# Fitting an antibody to the basic strand of a FeoA family protein

Arginine and lysine are awkward things to bind: their charged tips are well solvated, and their long stems are flexible and partly greasy. This site, on a FeoA family protein from Bacillaceae, presented three in a row, running from a loop into a strand with hydrophobic side chains nearby. The binder was an antibody Fv, numbered here sequentially along each chain. All structures and effects on binding were computed, so they are presumably sensible estimates, but none was measured.

Target: MQLYQCKGSTKCIIKKLPKACILQSLGICEGLNISVYSKAPFGGPVLIQAGRRKVALGKEVANNIMVEVV

Starting design: VH: QVQLQESGPGLVKPSETLSLTCTVSGGSISILDWTWIRQPPGKGLEWIGYIDGRGRTDYNPSLKSRVTISVDTSKSQFSLKLSSVTAADTAVYYCATDLIIGFIIEPALGVWGHGTTVTVSS VL: DIQMTQSPSSVSASVGDRVTITCRASQGINDFLAWYQQKPGKAPKLLIYAASSLQSGVPSRFSGSGSGTDFTLTISSLQPEDFATYYCQQYGSYPDTFGQGTKVEIK

In silico complex, binder last:
């Protein structure tokens, strides 16, 4: 499913993502375990936790990241 | 800009509970992690533990049996309680929080309070 | 627990000197390492995060390097305001742990 469609407190595994330098530099890659920490309403960004870092991803970026809910 | 201020009694009797409050201004308590650190006189820094915006905690194993960290979002405050104190618990106590870098929240301690001295004495 | 071993425990140096402080983790911590400066009576101040990233407002004479287990803080040309105690901290695995500190003193 798309990352943006996940509800808060959801744990998931990244299955597919765009190849972007910013995502790669943050260590966001296929097979990474992440959690959805929060999501702003009305098309706002989703905050994910990847290891010890939290990253705010805009709706467009999050829609292009495919995850499997754990 | 997030600002932090510790408050609480400066003197605590042995065997009692040390209770401190950190007041948060200029930021959202819900997305950051909130950390307590202490420093005994003339010694180094010791991580006590943290609480996240959802109330989840983790504590230094050496203190775990005596420590409680809690958050009150309505007052923009988080608290430290350390039970059964001894002279070894005399220290400066700091609260601190994450570093915000654009769209990243890095768990390095980017913002610190001023510290409050707690002395454990009869 | 990940132990952080910091060396040296103190450095006696003159203004203009290059100062190097090292920090070794007992286990790999990737780049989850911070450096702090502390002056007497004050709270620690973040200098470096993610092993090598310079915090906003910190002079460019400060730099961090390393990954995994071996990390270095370098002050390329020591200034009078740099006399302080420096701490490393790992935040890769709970509990977070600090090095024991390095005091940088005027010669």
């Amino acid at each position: 499913m798309q990352l943006y469609q996940c509800k808060g407190s959801t744990k998931c595994i990244i299955k597919k993502l765009p190849k972007a330098c910013i995502l790669q530099s943050l260590g966001i890659c296929e097979g990474l375990n992440i959690s959805v920490y929060s999501k702003a309403p009305f098309g706002g960004p989703v905050l994910i936790q990847a290891g010890r870092r939290k990253v705010a991803l805009g709706k467009e970026v999050a829609n292009n990241i495919m995850v499997e809910v754990v | 800009q997030v600002q932090l201020q510790e408050s609480g009694p400066g003197l605590v009797k042995p065997s009692e509970t040390l209770s401190l409050t950190c007041t948060v201004s200029g930021g959202s308590i819900s997305i950051l992690d909130w950390t307590w650190i202490r420093q005994p006189p003339g010694k180094g820094l010791e991580w006590i533990g943290y609480i996240d915006g959802r109330g989840r905690t983790d504590y230094n194993p050496s203190l775990k049996s005596r420590v409680t960290i809690s958050v009150d979002t309505s007052k923009s405050q988080f608290s430290l309680k350390l039970s059964s104190v001894t002279a070894a618990d005399t220290a400066v106590y700091y609260c601190a929080t994450d570093l915000i870098i654009g769209f990243i929240i890095e768990p390095a301690l980017g913002v610190w309070g001023h510290g409050t001295t707690v002395t454990v004495s009869s | 627990d990940i132990q952080m071993t910091q060396s040296p425990s103190s450095v006696s140096a003159s203004v203009g000197d290059r100062v190097t402080i090292t920090c070794r983790a007992s286990q790999g911590i990737n780049d989850f390492l911070a450096w702090y400066q502390q002056k007497p009576g004050k709270a620690p101040k973040l200098l470096i995060y993610a092993a090598s990233s310079l915090q906003s407002g910190v002079p460019s004479r400060f730099s961090g390097s390393g990954s995994g287990t071996d990390f270095t803080l370098t002050i390329s040309s020591l200034q009078p305001e740099d006399f302080a105690t420096y701490y490393c901290q790992q935040y890769g695995s709970y509990p977070d742990t600090f090095g024991q500190g390095t005091k940088v003193e005027i010669k």

At the start, CDR-H3 paired its backbone with target Lys54 and Ala56, while carboxylates from both chains met target Arg52, Arg53 and Lys54. Each candidate was built on the running best and compared with it.

## Heavy-chain E106D

Glu106, in CDR-H3, lay against target Arg53 and formed a salt bridge with it. What E106D did to predicted binding was improve it, and the mutation was kept. Aspartate retained the bridge, although both it and heavy-chain Pro107 stopped packing on Arg53. The shorter side chain may have held the charge in place with less flexibility to lose.

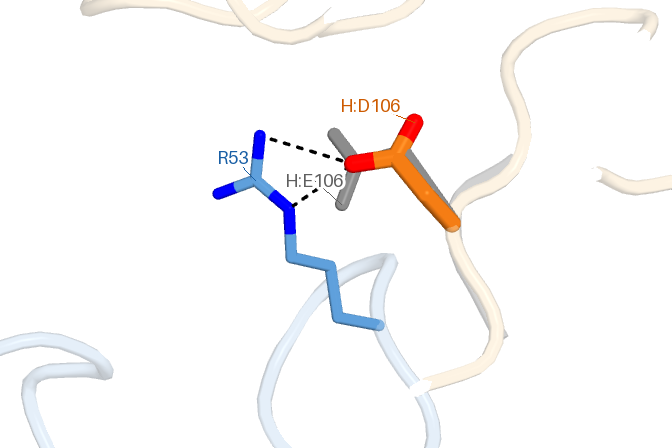
Heavy-chain E106D beside target Arg53, with the old side chain gray, the new one orange and target residues blue. These views use one predicted model apiece and draw its polar contacts as dashes; the description keeps to bonds found in a majority of the models.

## Heavy-chain G53T / light-chain S93Y

Heavy-chain Gly53, in CDR-H2, hydrogen-bonded through its backbone to target Tyr37, and light-chain Ser93 grazed target Arg52. With the pair tried, modelled binding dropped sharply. No reliable pose emerged. Both mutations added bulk, so crowding at either site was possible.

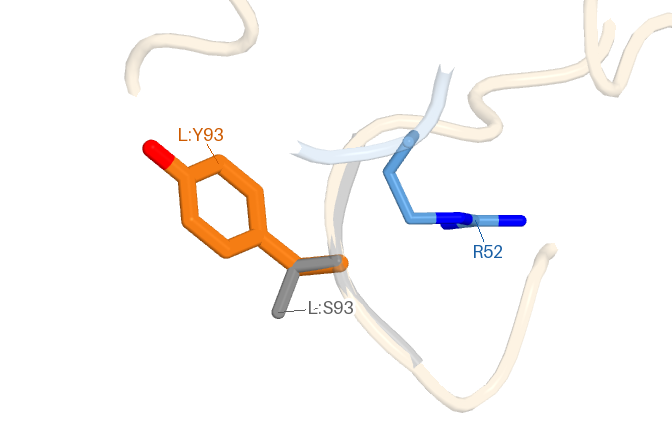
Light-chain S93Y near target Arg52, with the variant laid onto the earlier pose.

## Heavy-chain I105L/P107V

In CDR-H3, Ile105 rested on target Lys54 and paired with its backbone, while Pro107 lay against target Arg52. With I105L/P107V installed, the Fv was predicted to be a far inferior binder. It could not be placed with confidence. Though both changes stayed hydrophobic, losing a β-branch and a proline ring may have loosened the loop.

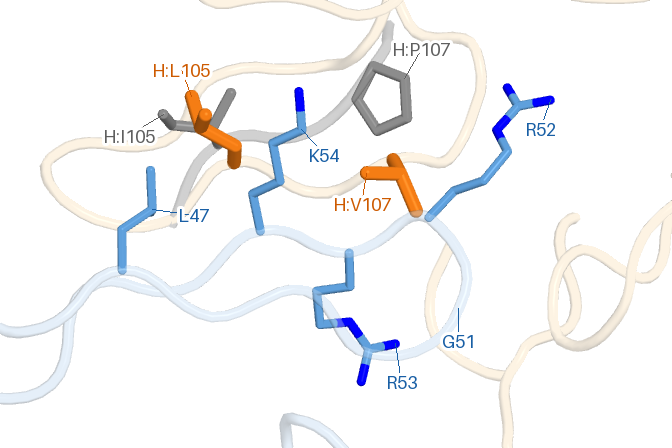
Heavy-chain I105L/P107V with target Leu47 and Gly51 through Lys54.

## Heavy-chain F103V/I105Y

Phe103 covered target Ile22, Leu26 and Val55 and made a backbone bond to Ala56; Ile105 sat on target Lys54. The variant showed poorer predicted binding. Both backbone bonds survived, but Val103 packed only on Ala56. Tyr105 reached target Leu47 as heavy-chain Ile31 lost it, so the ring may merely have displaced a neighbour.

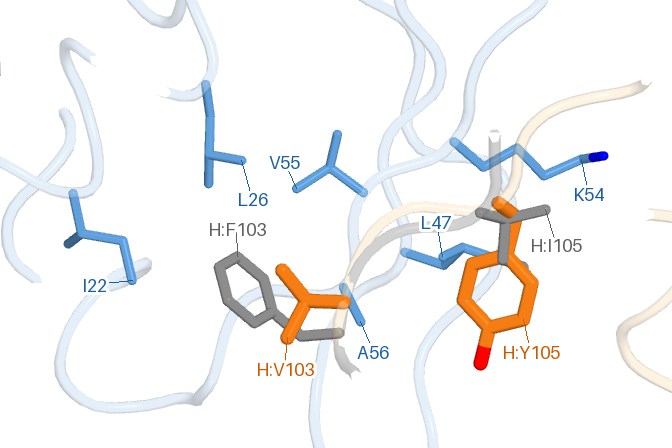
Heavy-chain F103V/I105Y among target Ile22, Leu26, Leu47, Lys54, Val55 and Ala56.

## Heavy-chain G53N / light-chain Y91R

Both original residues bonded through their backbones, heavy-chain Gly53 to target Tyr37 and light-chain Tyr91 to target Arg52. The thing to know about this pair was that it greatly weakened the modelled interaction. Asn53 bonded to and packed on Tyr37, and Arg91 kept its backbone bond while bringing positive charge close to Arg52. Heavy-chain Ile31 lost target Leu47 and light-chain Tyr94 lost Arg52, suggesting a disturbed fit that could not be blamed on charge alone.

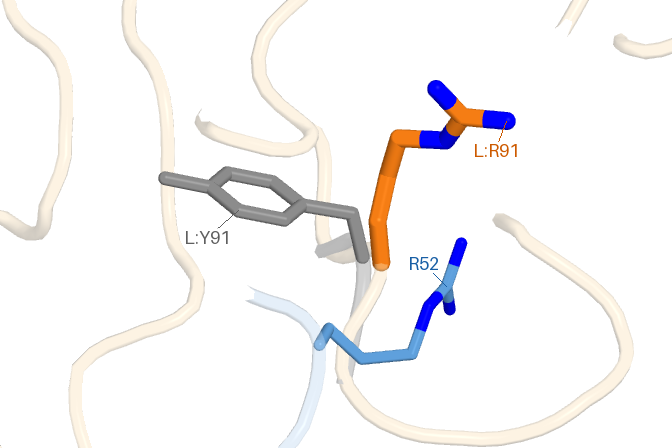
Light-chain Y91R beside target Arg52, with the old binder laid onto the new pose.

## Heavy-chain G53N/R54G / light-chain F32S

Heavy-chain Gly53 and Arg54 both hydrogen-bonded to target Tyr37, with Arg54 also packing on it. Light-chain Phe32 lay against target Arg52 and Arg53. Once the binder acquired these mutations, the complex was expected to be much less stable. Neither new CDR-H2 residue held a steady contact, and heavy-chain Phe103 left target Leu26. Ser32 packed on and bonded to Arg52 alone, probably small compensation.

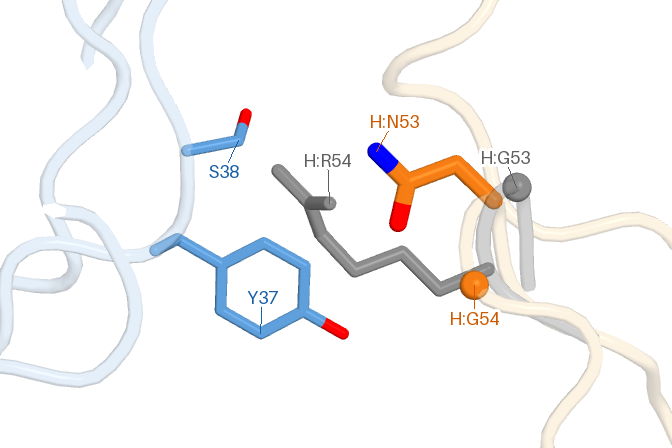
Heavy-chain G53N/R54G near target Tyr37 and Ser38, with the old binder laid onto the new pose.

## Heavy-chain D33E/I105F

Asp33, in CDR-H1, formed a salt bridge with target Lys54, the residue under Ile105. What D33E/I105F did to computed binding was reduce it. Phe105 kept the old contacts and added target Leu47, while Glu33 switched to target Arg52. The longer acid may have cost Lys54 a useful partner, though the ring could also have contributed.

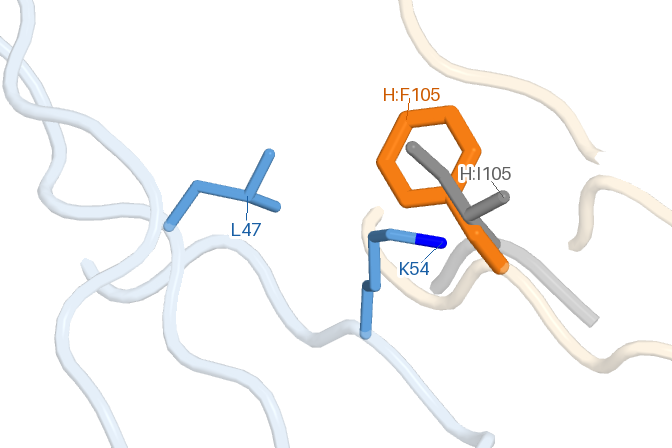
Heavy-chain I105F with target Leu47 and Lys54.

## Heavy-chain S30V/I104F

Ser30, in CDR-H1, brushed target Tyr37, and Ile104, in CDR-H3, packed on the target's helical Leu26. When these were tried, binding fell in the model. Val30 remained marginal. Phe104 spread across target Leu26, Arg53 and Val55, but light-chain Phe32 lost target Arg52, so the larger ring perhaps disturbed the neighbouring fit.

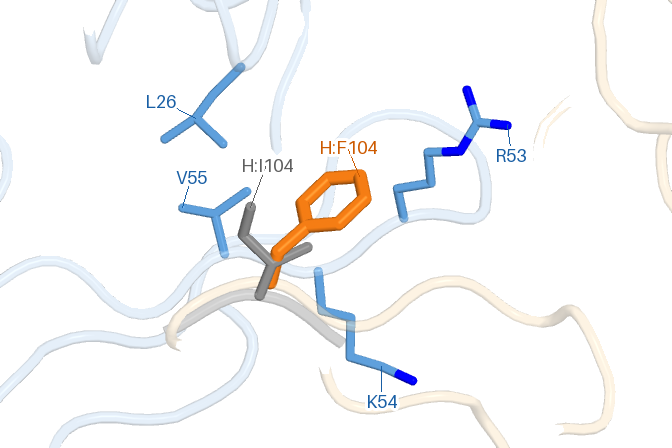
Heavy-chain I104F with target Leu26, Arg53, Lys54 and Val55.

## Heavy-chain P107T / light-chain G92F/D96W

All three positions faced target Arg52: heavy-chain Pro107 packed on it, light-chain Gly92 skimmed it and light-chain Asp96 formed a salt bridge. With these mutations installed, the Fv was expected to be a much inferior binder. No trustworthy pose was found. Replacing the arginine's counter-charge with an indole was a likely cause, but it was not isolated.

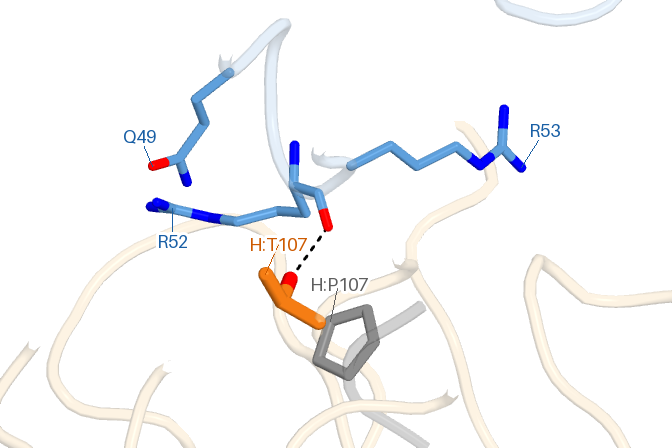
Heavy-chain P107T near target Gln49, Arg52 and Arg53.

## Heavy-chain R56K/F103P / light-chain G92Y

Heavy-chain Arg56 had no steady contact, heavy-chain Phe103 covered target Ile22, Leu26 and Val55, and light-chain Gly92 only grazed target Arg52. The variant showed better predicted binding and became the running best.

Lys56 stayed clear of the target and Tyr92 remained peripheral. Pro103 gave up the hydrophobic packing but kept the backbone bond to target Ala56, which proline can make through its carbonyl. Its ring may have stiffened the loop in a way valine had not, but the contacts did not explain the gain, and the three mutations shared the credit.

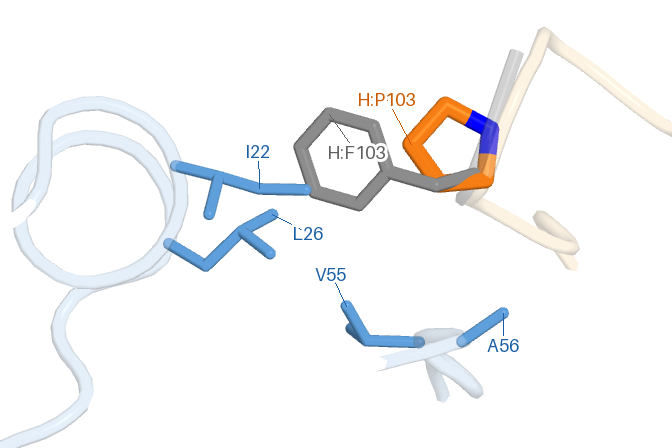
Heavy-chain F103P with target Ile22, Leu26, Val55 and Ala56.

## Heavy-chain I31F / light-chain Y92G

Heavy-chain Ile31 packed on target Leu47, and light-chain Tyr92 just reached target Arg52. The main point about this pair was that it weakened the predicted interaction. Phe31 and Gly92 made the same contacts as their predecessors, and heavy-chain Asp106 gained packing on target Arg53. Nothing there accounted for the loss; the ring at 31 may have fitted less well, or Tyr92 may have helped indirectly.

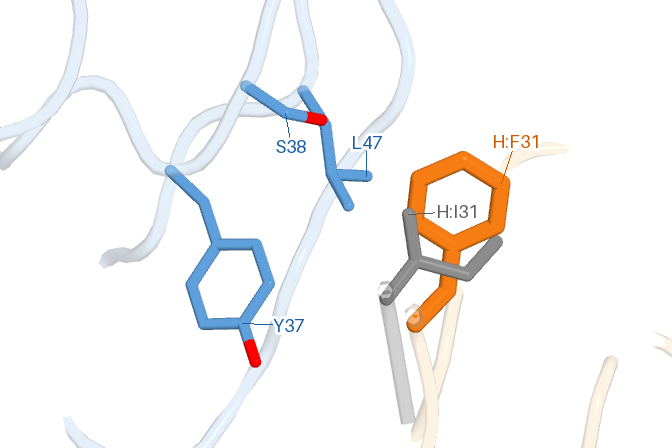
Heavy-chain I31F near target Tyr37, Ser38 and Leu47.

## Heavy-chain I105T/P107Y / light-chain F32W

Heavy-chain Ile105 now packed on target Leu47 as well as Lys54. Heavy-chain Pro107 touched target Arg52, and light-chain Phe32 touched both Arg52 and Arg53. Given these mutations, the complex was predicted to be far less stable. Its pose was uncertain. Threonine offered less hydrophobic surface, and two larger rings may have crowded the arginines.

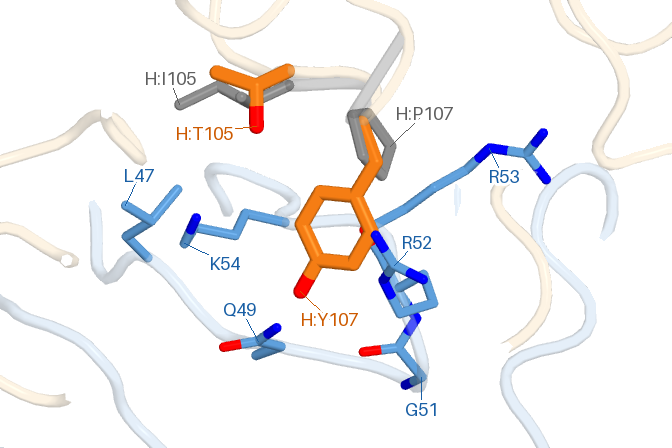
Heavy-chain I105T/P107Y near target Leu47 and Arg52 through Lys54, with the variant laid onto the earlier pose.

## Heavy-chain D52S/I105T / light-chain S93R

Heavy-chain Asp52 and light-chain Ser93 lightly touched target Tyr37 and Arg52, respectively, while heavy-chain Ile105 sat on target Leu47 and Lys54. What this set did to modelled binding was reduce it severely. No dependable pose remained. A hydroxyl beside Leu47 was again suspect, as was removing an acid and adding a base opposite a basic site.

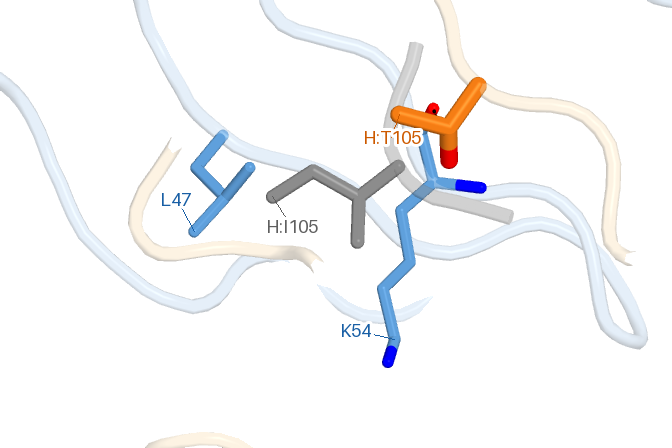
Heavy-chain I105T with target Leu47 and Lys54.

## Heavy-chain P103T/D106G / light-chain F32I

Heavy-chain Pro103 bonded to the backbone of target Ala56, heavy-chain Asp106 paired with target Arg53, and light-chain Phe32 lay on both target arginines. With these tried, binding fell steeply in the model. The Fv had no convincing placement. Arg53 had been deprived of a counter-charge and an aromatic face, and CDR-H3 had probably become more flexible.

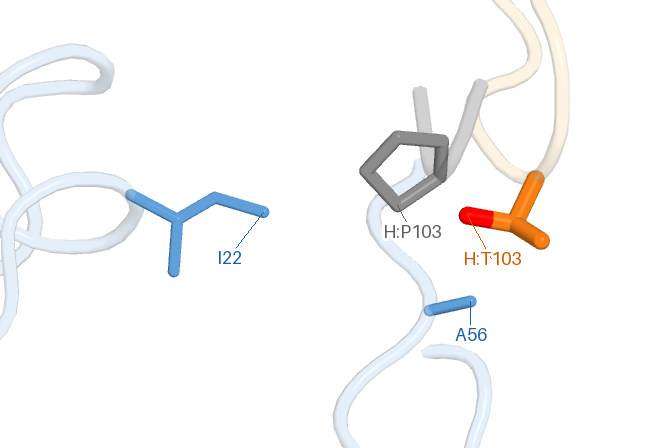
Heavy-chain P103T near target Ile22 and Ala56, with the variant laid onto the earlier pose.

## Heavy-chain D52W/R54L/I105W

Asp52 grazed target Tyr37, Arg54 packed on that ring and bonded to target Ser9, and Ile105 contacted target Leu47 and Lys54. Carrying these three mutations, the Fv was predicted to be a far inferior binder. The pose could not be trusted. Two tryptophans may have been too bulky, and leucine had no side-chain hydrogen bond to offer.

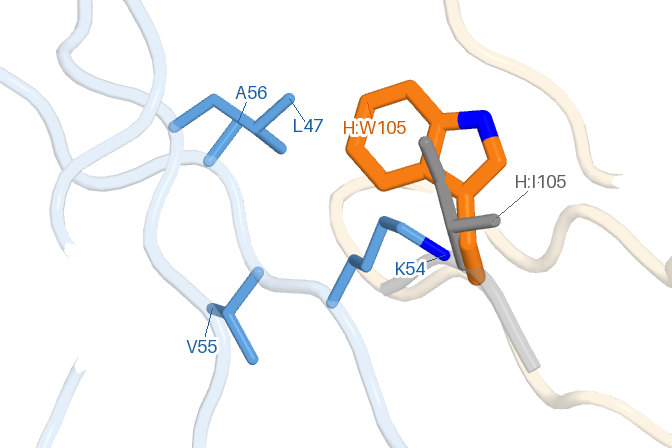
Heavy-chain I105W with target Leu47, Lys54, Val55 and Ala56.

## Heavy-chain I105D / light-chain D96W

Heavy-chain Ile105 covered target Leu47 and Lys54, and light-chain Asp96 balanced the charge of target Arg52. The variant showed much poorer predicted binding, with no secure pose. An acid near Lys54 might look attractive, but this position seemed to face the leucine and the lysine's greasy stem. Arg52 also lost its salt-bridge partner.

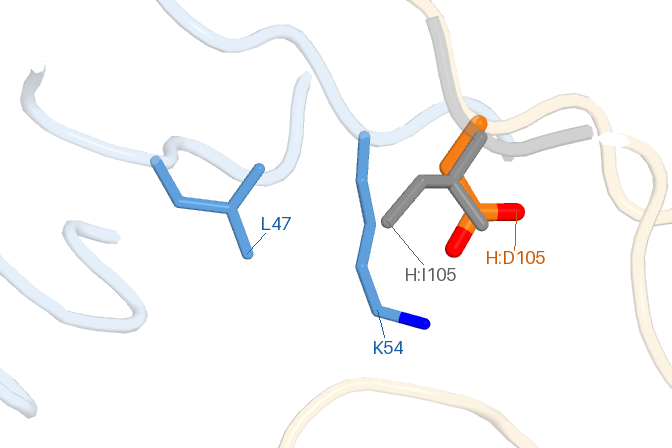
Heavy-chain I105D with target Leu47 and Lys54.

## Heavy-chain S30R / light-chain Y92D/Y94T

Heavy-chain Ser30 now made a backbone bond to target Tyr37. In CDR-L3, Tyr92 brushed target Arg52 and Tyr94 packed on it. The notable thing about this set was that it weakened the computed interaction. Arg30 kept the bond, but Asp92 and Thr94 scarcely reached Arg52, so lost aromatic cover was a plausible cost. Heavy-chain Gly53 regained its bond to Tyr37, while heavy-chain Arg54 lost target Ser9.

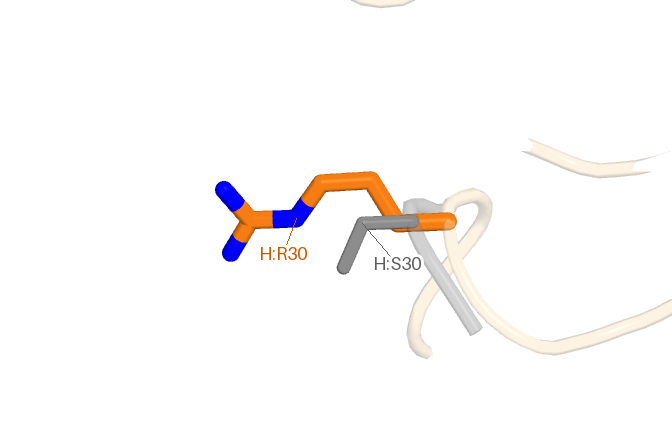
Heavy-chain S30R, with no target residue close enough to be drawn.

## Heavy-chain R54H / light-chain Y91K

Heavy-chain Arg54 bonded to target Ser9 and packed on Tyr37; light-chain Tyr91 made a backbone bond to target Arg52. Once the binder acquired this pair, the complex was expected to be more stable, and both mutations were kept.

His54 packed on Tyr37 and bonded to its backbone, and heavy-chain Gly53 recovered its own bond to that residue. This snugger fit may have driven the gain, though neither mutation was tested alone. Lys91 preserved the backbone bond but, like arginine earlier, put positive charge near Arg52, so charge alone seemed unlikely to explain that earlier loss.

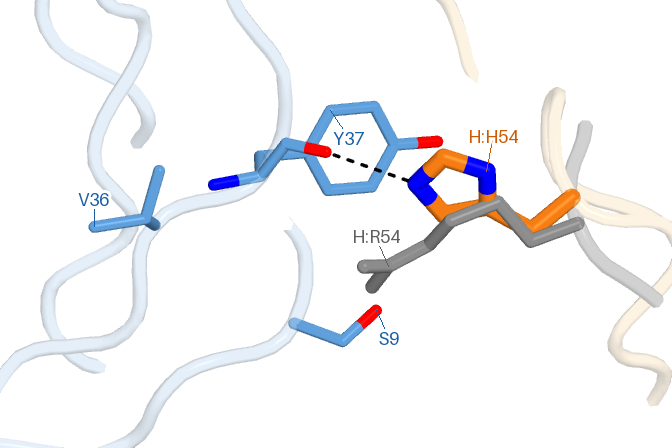
Heavy-chain R54H with target Ser9, Val36 and Tyr37.

## The overall best design

The best design carried heavy-chain R54H/R56K/F103P/E106D and light-chain Y91K/G92Y. It was predicted to bind far better than the start, with a confidently modelled interface. In that model, heavy-chain Asp98 also formed a salt bridge with target Lys54, and heavy-chain Pro103 packed on target Leu26.

Final design: VH: QVQLQESGPGLVKPSETLSLTCTVSGGSISILDWTWIRQPPGKGLEWIGYIDGHGKTDYNPSLKSRVTISVDTSKSQFSLKLSSVTAADTAVYYCATDLIIGPIIDPALGVWGHGTTVTVSS VL: DIQMTQSPSSVSASVGDRVTITCRASQGINDFLAWYQQKPGKAPKLLIYAASSLQSGVPSRFSGSGSGTDFTLTISSLQPEDFATYYCQQKYSYPDTFGQGTKVEIK

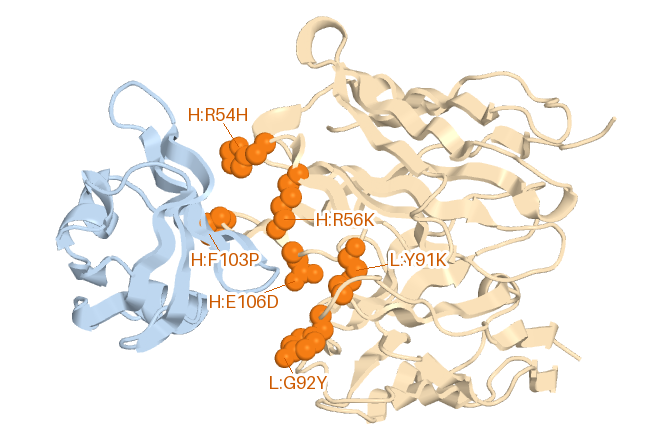
The final complex, with the target pale blue, the binder pale orange and side chains that differ from the start as orange spheres.

## What this target wants from a binder

The predictions favored a carboxylate for each of the target's three basic residues: light-chain Asp96 for Arg52, heavy-chain Asp106 and light-chain Asp31 for Arg53, and heavy-chain Asp33 and Asp98 for Lys54. Aspartate over glutamate at heavy-chain 106 was the only change tested alone. Light-chain Phe32 and Tyr94 and heavy-chain Pro107 supplied rings to cover the arginines.

They also favored a CDR-H3 backbone paired with target Lys54 and Ala56, with proline suiting heavy-chain 103, and isoleucines at heavy-chain 31, 104 and 105 against target Leu47 and Leu26. Beside target Tyr37, the preferred arrangement was glycine at heavy-chain 53 followed by a residue able both to pack and to hydrogen-bond, such as histidine.

The changes to avoid, with the caution that each came alongside others, were removing those acids, adding a side chain at heavy-chain 53, replacing heavy-chain Ile105 or Pro107, and enlarging the interface isoleucines into aromatics. Extra contact did not reliably improve predicted binding; keeping the charges paired and the backbone aligned appeared to matter more.